How does an antibody hold a surface where oily side chains sit right beside charged ones? That is the problem posed by this site on an endonuclease from unclassified Verrucomicrobiota. Its strands and helices offer hydrocarbon to cover, but also glutamates and arginines, which are costly to take out of water unless they find partners.

The target sequence is: MFHVYVLRSSKNGRRYIGSCQNIADRVRQHNNGVSKATRPGIPWSFIHTETFSTRAEAVRKEQYFKTGRGRDELNRLYW

The starting antibody Fv is: VH: EVQLVESGAEVKKPGASVKVSCKASGYTFTDHRITWVRQAPGQGLEWMGWISPFSGNTNYAQRLQGRVTMTTDTSTSTAYMELRSLRSDDTAVYYCARYRFLLDGEIIKYLDPWGQGTLVTVSS VL: DIQMTQSPSSLSASVGDRVTITCRASQSVYNFVNWYQQKPGKAPKLLISAASRLQSGVPSRFSGSGSGTDFTLTISSLQPDDFATYYCQQMLLEPWTFGQGTKLEIK

Predicted starting complex, target first:
Amino acid sequence: MFHVYVLRSSKNGRRYIGSCQNIADRVRQHNNGVSKATRPGIPWSFIHTETFSTRAEAVRKEQYFKTGRGRDELNRLYW
Amino acid sequence: EVQLVESGAEVKKPGASVKVSCKASGYTFTDHRITWVRQAPGQGLEWMGWISPFSGNTNYAQRLQGRVTMTTDTSTSTAYMELRSLRSDDTAVYYCARYRFLLDGEIIKYLDPWGQGTLVTVSS
Amino acid sequence: DIQMTQSPSSLSASVGDRVTITCRASQSVYNFVNWYQQKPGKAPKLLISAASRLQSGVPSRFSGSGSGTDFTLTISSLQPDDFATYYCQQMLLEPWTFGQGTKLEIK
């Protein structure tokens, strides 16, 4: 199973969008400072996840959430 | 008051299809996903999938992939769930529920409210 | 898929008793666990979200606790209105799975 996830920083309010096979490990890695892109916003929490049976589906959804329309969808869901 | 009102009970034969409706009121329909959950008689709750009224995106339970279609009509604030190729073990009460997400110091996700349920009976 | 295992499957209790129902996830779900109450012929009603957050209008005798894999719903002093079936649910990863339910009956 492949997961798309959206994180929100409690420090600066930014969003981070990614995909992975192990959600718990990936968020722990971000909060431990392993990834340069997310280090300034530690700590991070999940605001959204979606699960797919294929990597291609997850990657496509990740790219969608990075578009203006995908961002608008996330805003509507989480308000 | 937020409400989800479902269509009436249905009796079907094996091989037929059923389409259950779920009319939402009291909130902005496109702001929240609609989730479908079913419950066979005397059994627990089974997640079927969800649909985003905003984008039309869906996610279906793998067991139902190929037999289920979820749609919405934003002009009437109504969600639909169609289940095809019905079998006797599809006999269940079919619920719609509003997916909620809140950011209130923490991430909160739940299903509230639920529709009253639609009994679908599949018998020969 | 994440399995949610409730214990016990059923129990009998008297008005005024303290009741504890547990739910165990097959992997960590953090605090993304909800508890629902269902009475015969009715839709589930949300009681607890985020493992421990009491929903508006739910009596304070209901409480939830836990994180990770182990979660508990507690009714501190059982009332007649509380005889129902209770379900836990995880919402970390799809499919959003429910526990098998715990039927609470009057003794």

Residues are numbered sequentially along each chain, not by an antibody convention. All structures and binding changes here are computed, not measured. Each candidate is made from the working design, the best so far, and its mutations are kept only if it improves on that design.

Heavy-chain Trp50 rests against target Glu50, heavy-chain Phe54 against target Asp72, Glu73 and Arg76, and heavy-chain Phe101 against target Ile47 and Tyr78. Does predicted binding get better or worse with Trp50Lys + Phe54Gln + Phe101Tyr?

Result: Far worse, most likely. No reliable bound arrangement emerges. Replacing aromatic rings with flexible polar chains may strip away packing, though this candidate cannot apportion the blame.

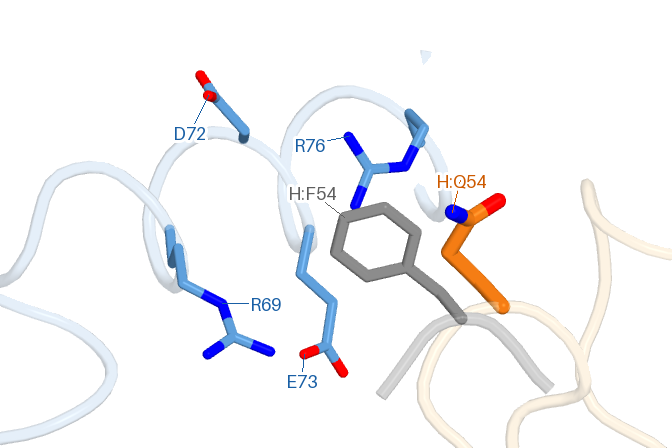
Heavy-chain Phe54Gln, with the old side chain in gray, the new one in orange, and target Arg69, Asp72, Glu73 and Arg76 in blue. In every panel, a dashed line is a polar contact in that particular model; the description keeps to bonds found in a majority of the models.

Heavy-chain Asn57 grazes target Lys61, Tyr64 and Glu73. In the light chain, Phe32 brushes target Phe46 and Glu94 hydrogen-bonds with target Thr51. Is heavy-chain Asn57Asp + light-chain Phe32Met + light-chain Glu94Leu expected to hold the target more tightly?

Result: Seemingly not; its modelled grip loosens greatly, and its placement is uncertain. Leucine cannot make glutamate's side-chain hydrogen bond, but either of the other mutations could also contribute.

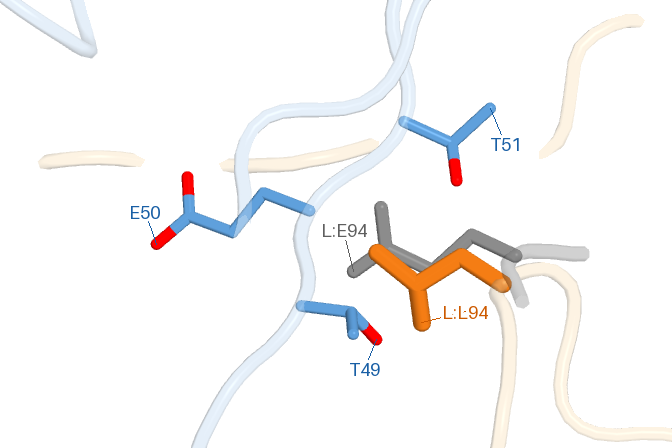
Light-chain Glu94Leu beside target Thr49, Glu50 and Thr51.

Heavy-chain Trp50, in CDR-H2, lays its broad ring on target Glu50. Up, down or flat: how does Trp50Phe affect predicted binding?

Result: Roughly flat, so tryptophan stays. Phenylalanine makes no consistent target contact, and heavy-chain Ile107 loses its packing on target Phe46. Those contacts apparently contribute little here.

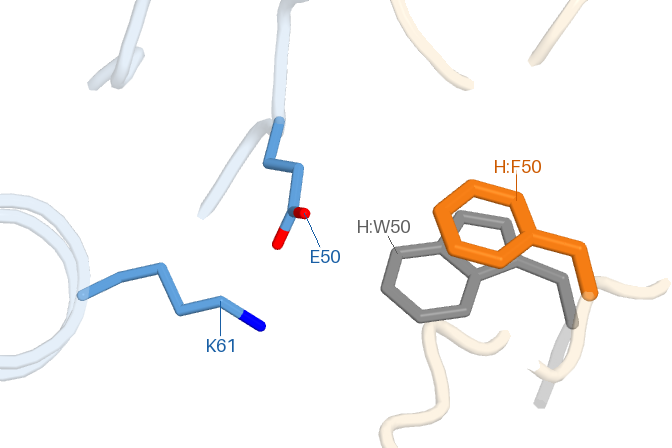
Heavy-chain Trp50Phe with target Glu50 and Lys61.

Also in CDR-H2, heavy-chain Phe54 lies along a target helix at Asp72, Glu73 and Arg76. How does Phe54Tyr affect the computed favourability of binding?

Result: It is essentially unaffected, and the mutation is not kept. Tyrosine preserves the packing and adds a hydrogen bond from its backbone to target Arg69, while light-chain Leu92 stops packing on target Phe46. The shared ring seems to matter more than the hydroxyl.

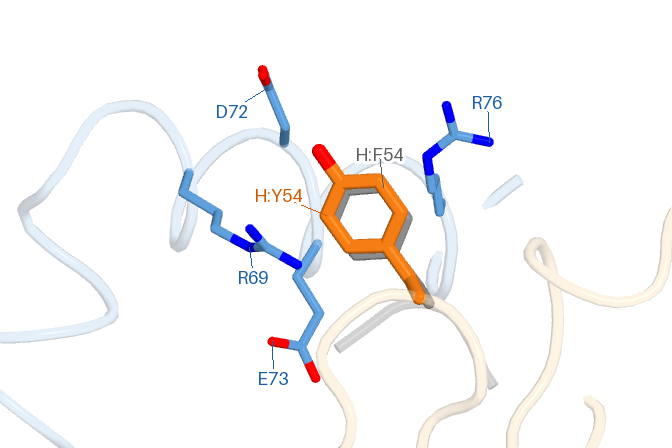
Heavy-chain Phe54Tyr with target Arg69, Asp72, Glu73 and Arg76.

Heavy-chain Asp31, in CDR-H1, forms a salt bridge with target Arg76. Should we expect better or worse binding from Asp31Pro?

Result: Worse, the prediction says, with no dependable structure for the complex. Proline has no charge to offer the arginine and also constrains the backbone; either could explain the decline.

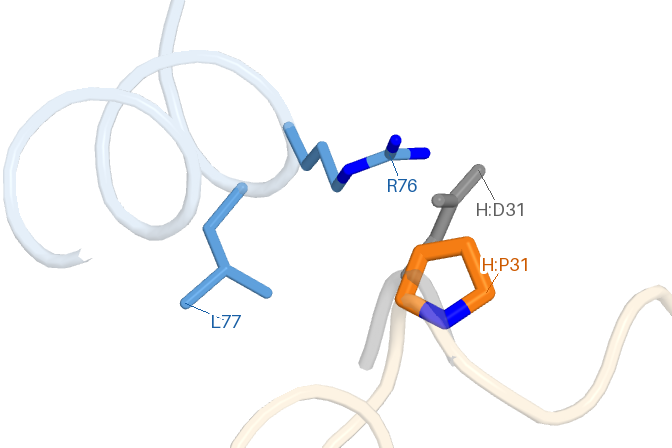
Heavy-chain Asp31Pro near target Arg76 and Leu77.

Light-chain Glu94, in CDR-L3, hydrogen-bonds to target Thr51 through both its backbone and its side chain. Does Glu94Ser tighten the modelled hold?

Result: Seemingly not; the predicted grip loosens, and the new contacts cannot be assigned with confidence. Serine can hydrogen-bond, but its small neutral hydroxyl may be a poor substitute for a carboxylate facing the target backbone.

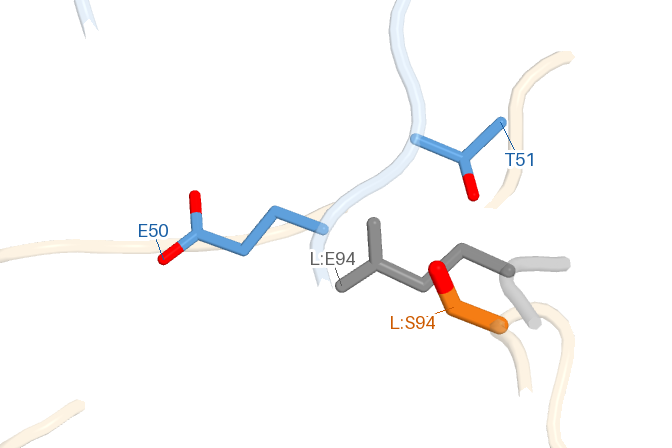
Light-chain Glu94Ser beside target Glu50 and Thr51.

Heavy-chain Lys109, in CDR-H3, only skims target Ile47, His48 and Thr49. Does Lys109His send predicted binding up or down, or leave it flat?

Result: Up, and His109 joins the working design. It makes only glancing contact with target Ile47 and Tyr78. Light-chain Tyr30 gains packing on target Val27, while heavy-chain Arg33 loses its hydrogen bond to target His48 and heavy-chain Ile107 its packing on target Phe46. A mostly neutral ring may suit these oily neighbours better than a charged amine, but the contacts do not clearly explain the gain.

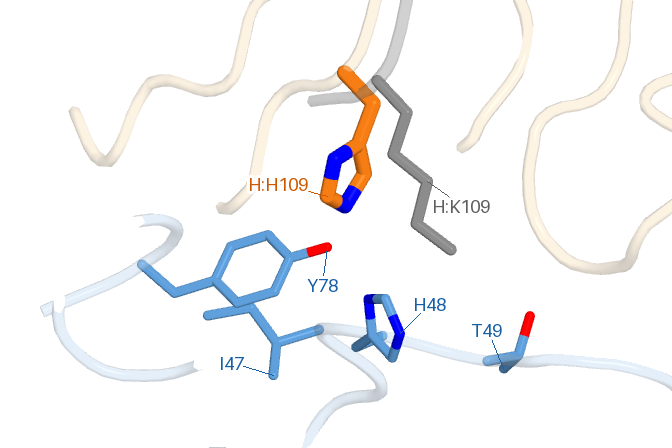
Heavy-chain Lys109His with target Ile47, His48, Thr49 and Tyr78.

In this new working design, heavy-chain Phe54 leans on target Arg76. What does Phe54Lys do to the computed favourability of binding?

Result: It goes down sharply, leaving no trustworthy bound structure. Although the target helix carries acids, lysine removes the ring and probably brings a positive charge close to the arginine.

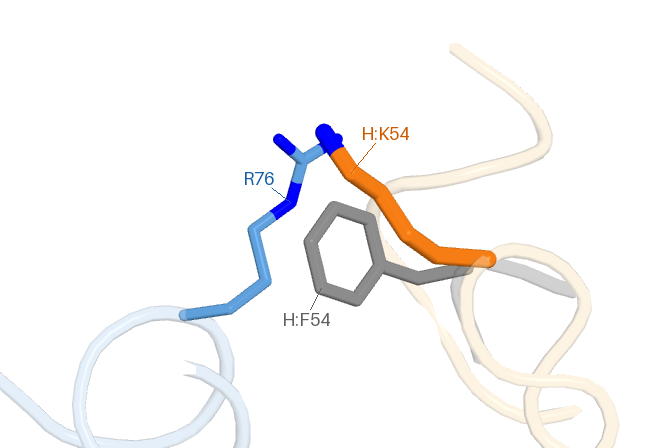
Heavy-chain Phe54Lys, overlaid on the earlier design's pose, with target Arg76.

Heavy-chain Tyr99, in CDR-H3, sits against target Tyr78. Is binding predicted to get better or worse with Tyr99Asp?

Result: Much worse, most likely, and the antibody's position is left unresolved. A plausible reason is that aspartate gives up aromatic packing and puts a charge where water has limited access.

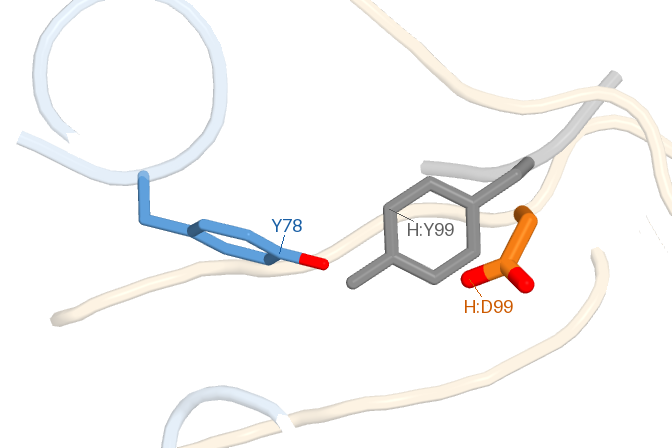
Heavy-chain Tyr99Asp beside target Tyr78.

Light-chain Glu94 still makes its hydrogen bonds to target Thr51, on a strand. Is Glu94Asp, shorter by one carbon, expected to hold on more tightly?

Result: Seemingly yes, and Asp94 is carried forward. It hydrogen-bonds to both the backbone and the side chain of target Thr51, and nestles against target Glu50 and Thr51. Together with the serine result, this suggests that the position favours a carboxylate, best presented on a short stalk.

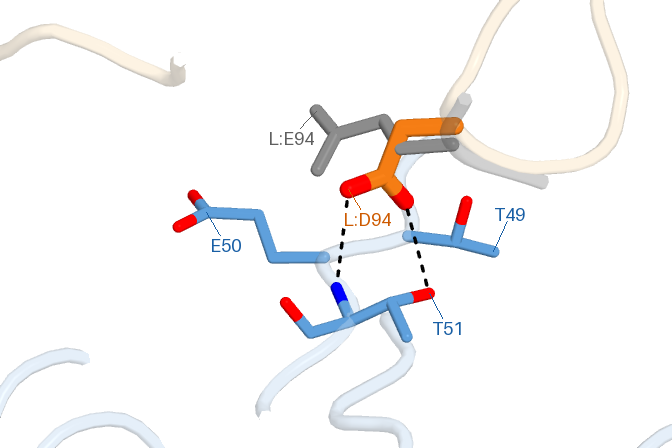
Light-chain Glu94Asp with target Thr49, Glu50 and Thr51.

Next door, light-chain Leu93 contacts target His3, Ile23 and Thr49. Up, down or flat: where does Leu93Ile take predicted binding?

Result: About flat, so leucine remains. Isoleucine retains only the packing on target Ile23, which may be the part that matters and is within reach of either isomer.

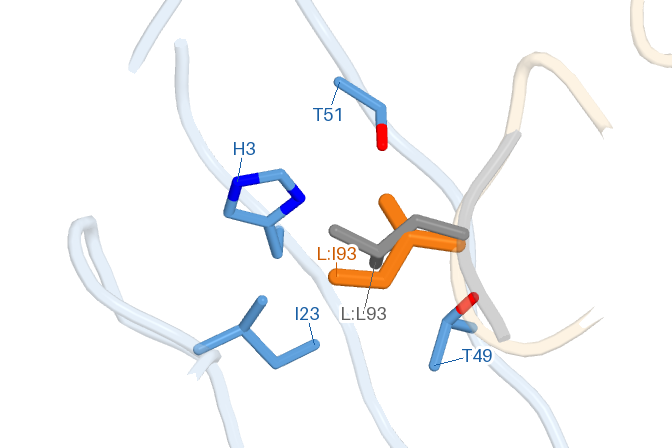
Light-chain Leu93Ile with target His3, Ile23, Thr49 and Thr51.

Heavy-chain Asp31 remains paired with target Arg76. How does the computed favourability of binding respond to Asp31Trp?

Result: It falls steeply, and no convincing complex is predicted. Tryptophan can stack on arginine in principle, but here its bulk may be hard to accommodate. Like proline, it also forfeits the salt bridge, a likely common cause.

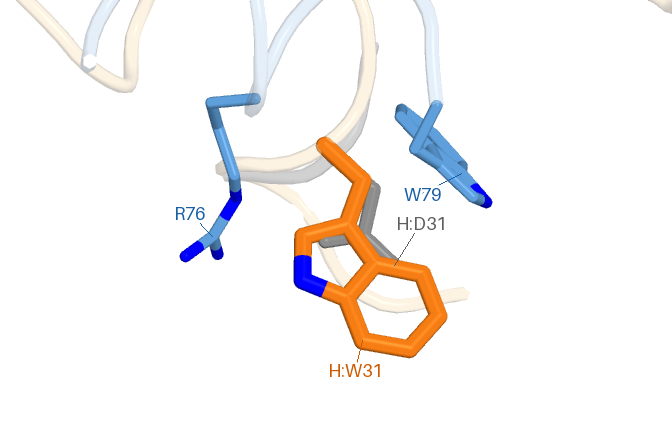
Heavy-chain Asp31Trp, overlaid on the earlier design's pose, with target Arg76 and Trp79.

The ring of heavy-chain Phe54 also meets target Arg76. Does predicted binding get better or worse with Phe54Gln on its own?

Result: Far worse, most likely, with contacts too uncertain to read. Glutamine is neutral, so charge repulsion cannot be the whole story at this position. With tyrosine tolerated and both lysine and glutamine costly, the likely requirement is an aromatic face against the arginine.

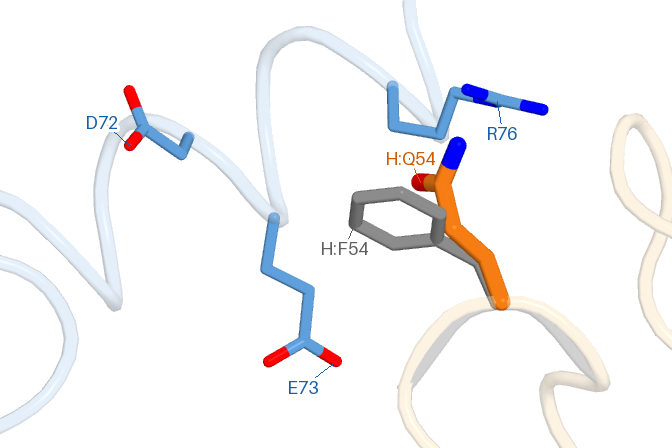
Heavy-chain Phe54Gln, overlaid on the earlier design's pose, with target Asp72, Glu73 and Arg76.

Heavy-chain Phe101, in CDR-H3, touches Ile47 on a target strand and Tyr78 on a target helix. Does Phe101Leu give a tighter modelled grip?

Result: Seemingly yes, and Leu101 enters the working design. It keeps those partners and adds target Leu77. Heavy-chain Arg33 trades a hydrogen bond to target Tyr78 for one to target His48 and a salt bridge with target Glu73. Heavy-chain Leu103 takes over from heavy-chain Tyr99 against target Tyr78. Leucine's branched shape may fit this hydrophobic patch better than a flat ring, letting its neighbours resettle.

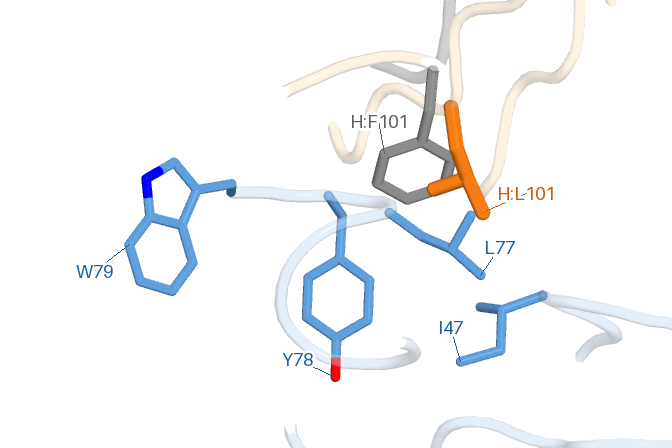
Heavy-chain Phe101Leu with target Ile47, Leu77, Tyr78 and Trp79.

Heavy-chain Leu101 now lies against target Ile47, Leu77 and Tyr78. Is predicted binding up, down or flat with Leu101Val?

Result: Down, so leucine stays. Valine keeps target Tyr78 and forms a backbone-to-backbone hydrogen bond with target Trp79, but loses target Ile47 and Leu77. Heavy-chain Ile107 gains packing on target Arg8, while heavy-chain Asn57 loses its hydrogen bond to target Tyr64 and its packing on target Glu73. Valine is probably too short to span the patch.

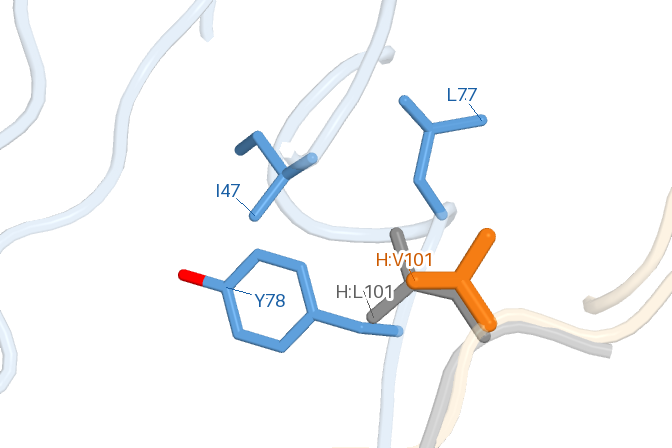
Heavy-chain Leu101Val with target Ile47, Leu77 and Tyr78.

Light-chain Tyr30, in CDR-L1, covers target Ala24, Val27 and Phe46, and hydrogen-bonds to the backbone of target Ala24 and Arg26. Heavy-chain Glu106 in CDR-H3 and light-chain Gln55 in CDR-L2 have no lasting target contact. How does heavy-chain Glu106Thr + light-chain Tyr30Phe + light-chain Gln55Glu affect the computed favourability of binding?

Result: It goes up, and all three mutations are kept. Phe30 preserves the packing without the hydrogen bonds, while Thr106 and Glu55 still lack steady partners on the target. The contacts do not explain the gain, and no single mutation can claim it.

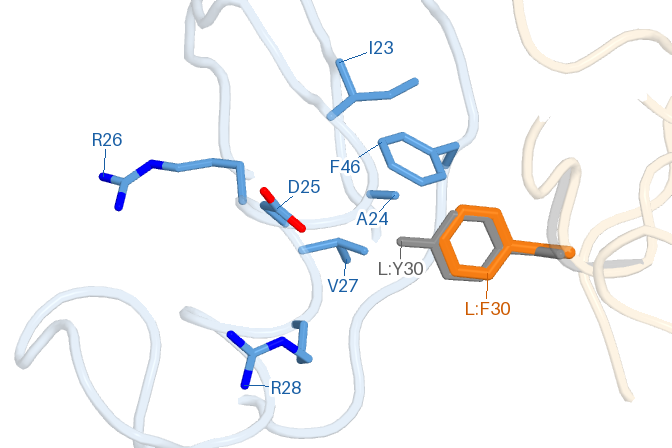
Light-chain Tyr30Phe with nearby target residues, including Ala24, Arg26, Val27 and Phe46.

Light-chain Phe30 bridges Ala24 and Val27 on a target helix and Phe46 on a target strand. Is Phe30Gly predicted to hold the target more tightly?

Result: Seemingly not; its computed grip loosens drastically, and no clear binding geometry remains. Glycine removes the side chain and makes the loop more flexible, probably leaving this nonpolar surface uncovered.

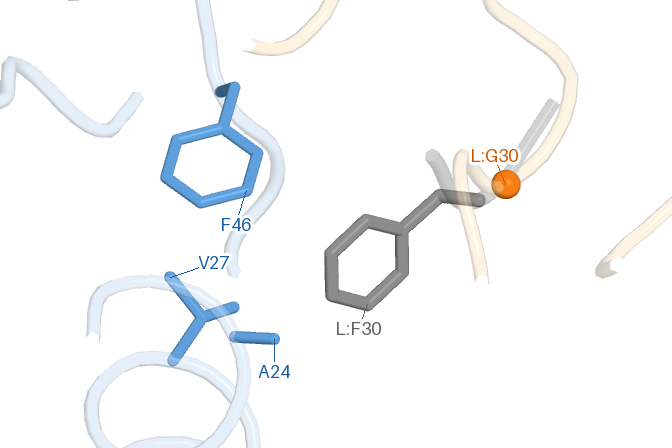
Light-chain Phe30Gly with target Ala24, Val27 and Phe46.

The best design overall therefore carries heavy-chain Phe101Leu + Glu106Thr + Lys109His and light-chain Tyr30Phe + Gln55Glu + Glu94Asp. It is predicted to bind far better than the starting antibody, and its interface is modelled with confidence.

Its sequence is: VH: EVQLVESGAEVKKPGASVKVSCKASGYTFTDHRITWVRQAPGQGLEWMGWISPFSGNTNYAQRLQGRVTMTTDTSTSTAYMELRSLRSDDTAVYYCARYRLLLDGTIIHYLDPWGQGTLVTVSS VL: DIQMTQSPSSLSASVGDRVTITCRASQSVFNFVNWYQQKPGKAPKLLISAASRLESGVPSRFSGSGSGTDFTLTISSLQPDDFATYYCQQMLLDPWTFGQGTKLEIK

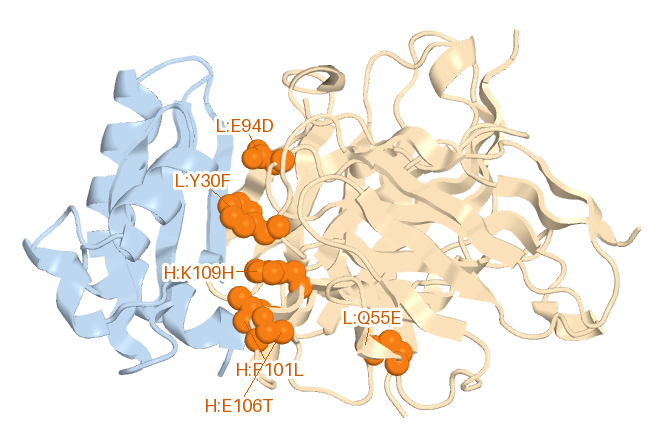
The whole final complex, with the target in pale blue, the antibody in pale orange, and side chains that differ from the start as orange spheres.

So what does this target want from a binder? Around target Arg76, the predictions favour aspartate at heavy-chain 31 for a salt bridge and an aromatic ring, phenylalanine or tyrosine, at heavy-chain 54. Nearby target Glu73 finds polar partners in heavy-chain Arg33, Ser55 and Asn57, though none of these is tested alone. At target Thr51, the preferred partner is a short carboxylate, aspartate at light-chain 94.

On the oily surfaces, the predictions favour leucine at heavy-chain 101, spanning target Ile47, Leu77 and Tyr78, and a ring at light-chain 30 over target Ala24, Val27 and Phe46. Histidine is preferred to lysine at heavy-chain 109, where in the final model it meets target Ile47 and hydrogen-bonds to the backbone of target Phe46. Heavy-chain 50 and light-chain 93 each tolerate a conservative swap.

The changes to avoid, by these predictions, are giving up the acid at heavy-chain 31 or light-chain 94, putting a flexible polar chain at heavy-chain 54 or aspartate at heavy-chain 99, and shrinking heavy-chain 101 to valine or light-chain 30 to glycine.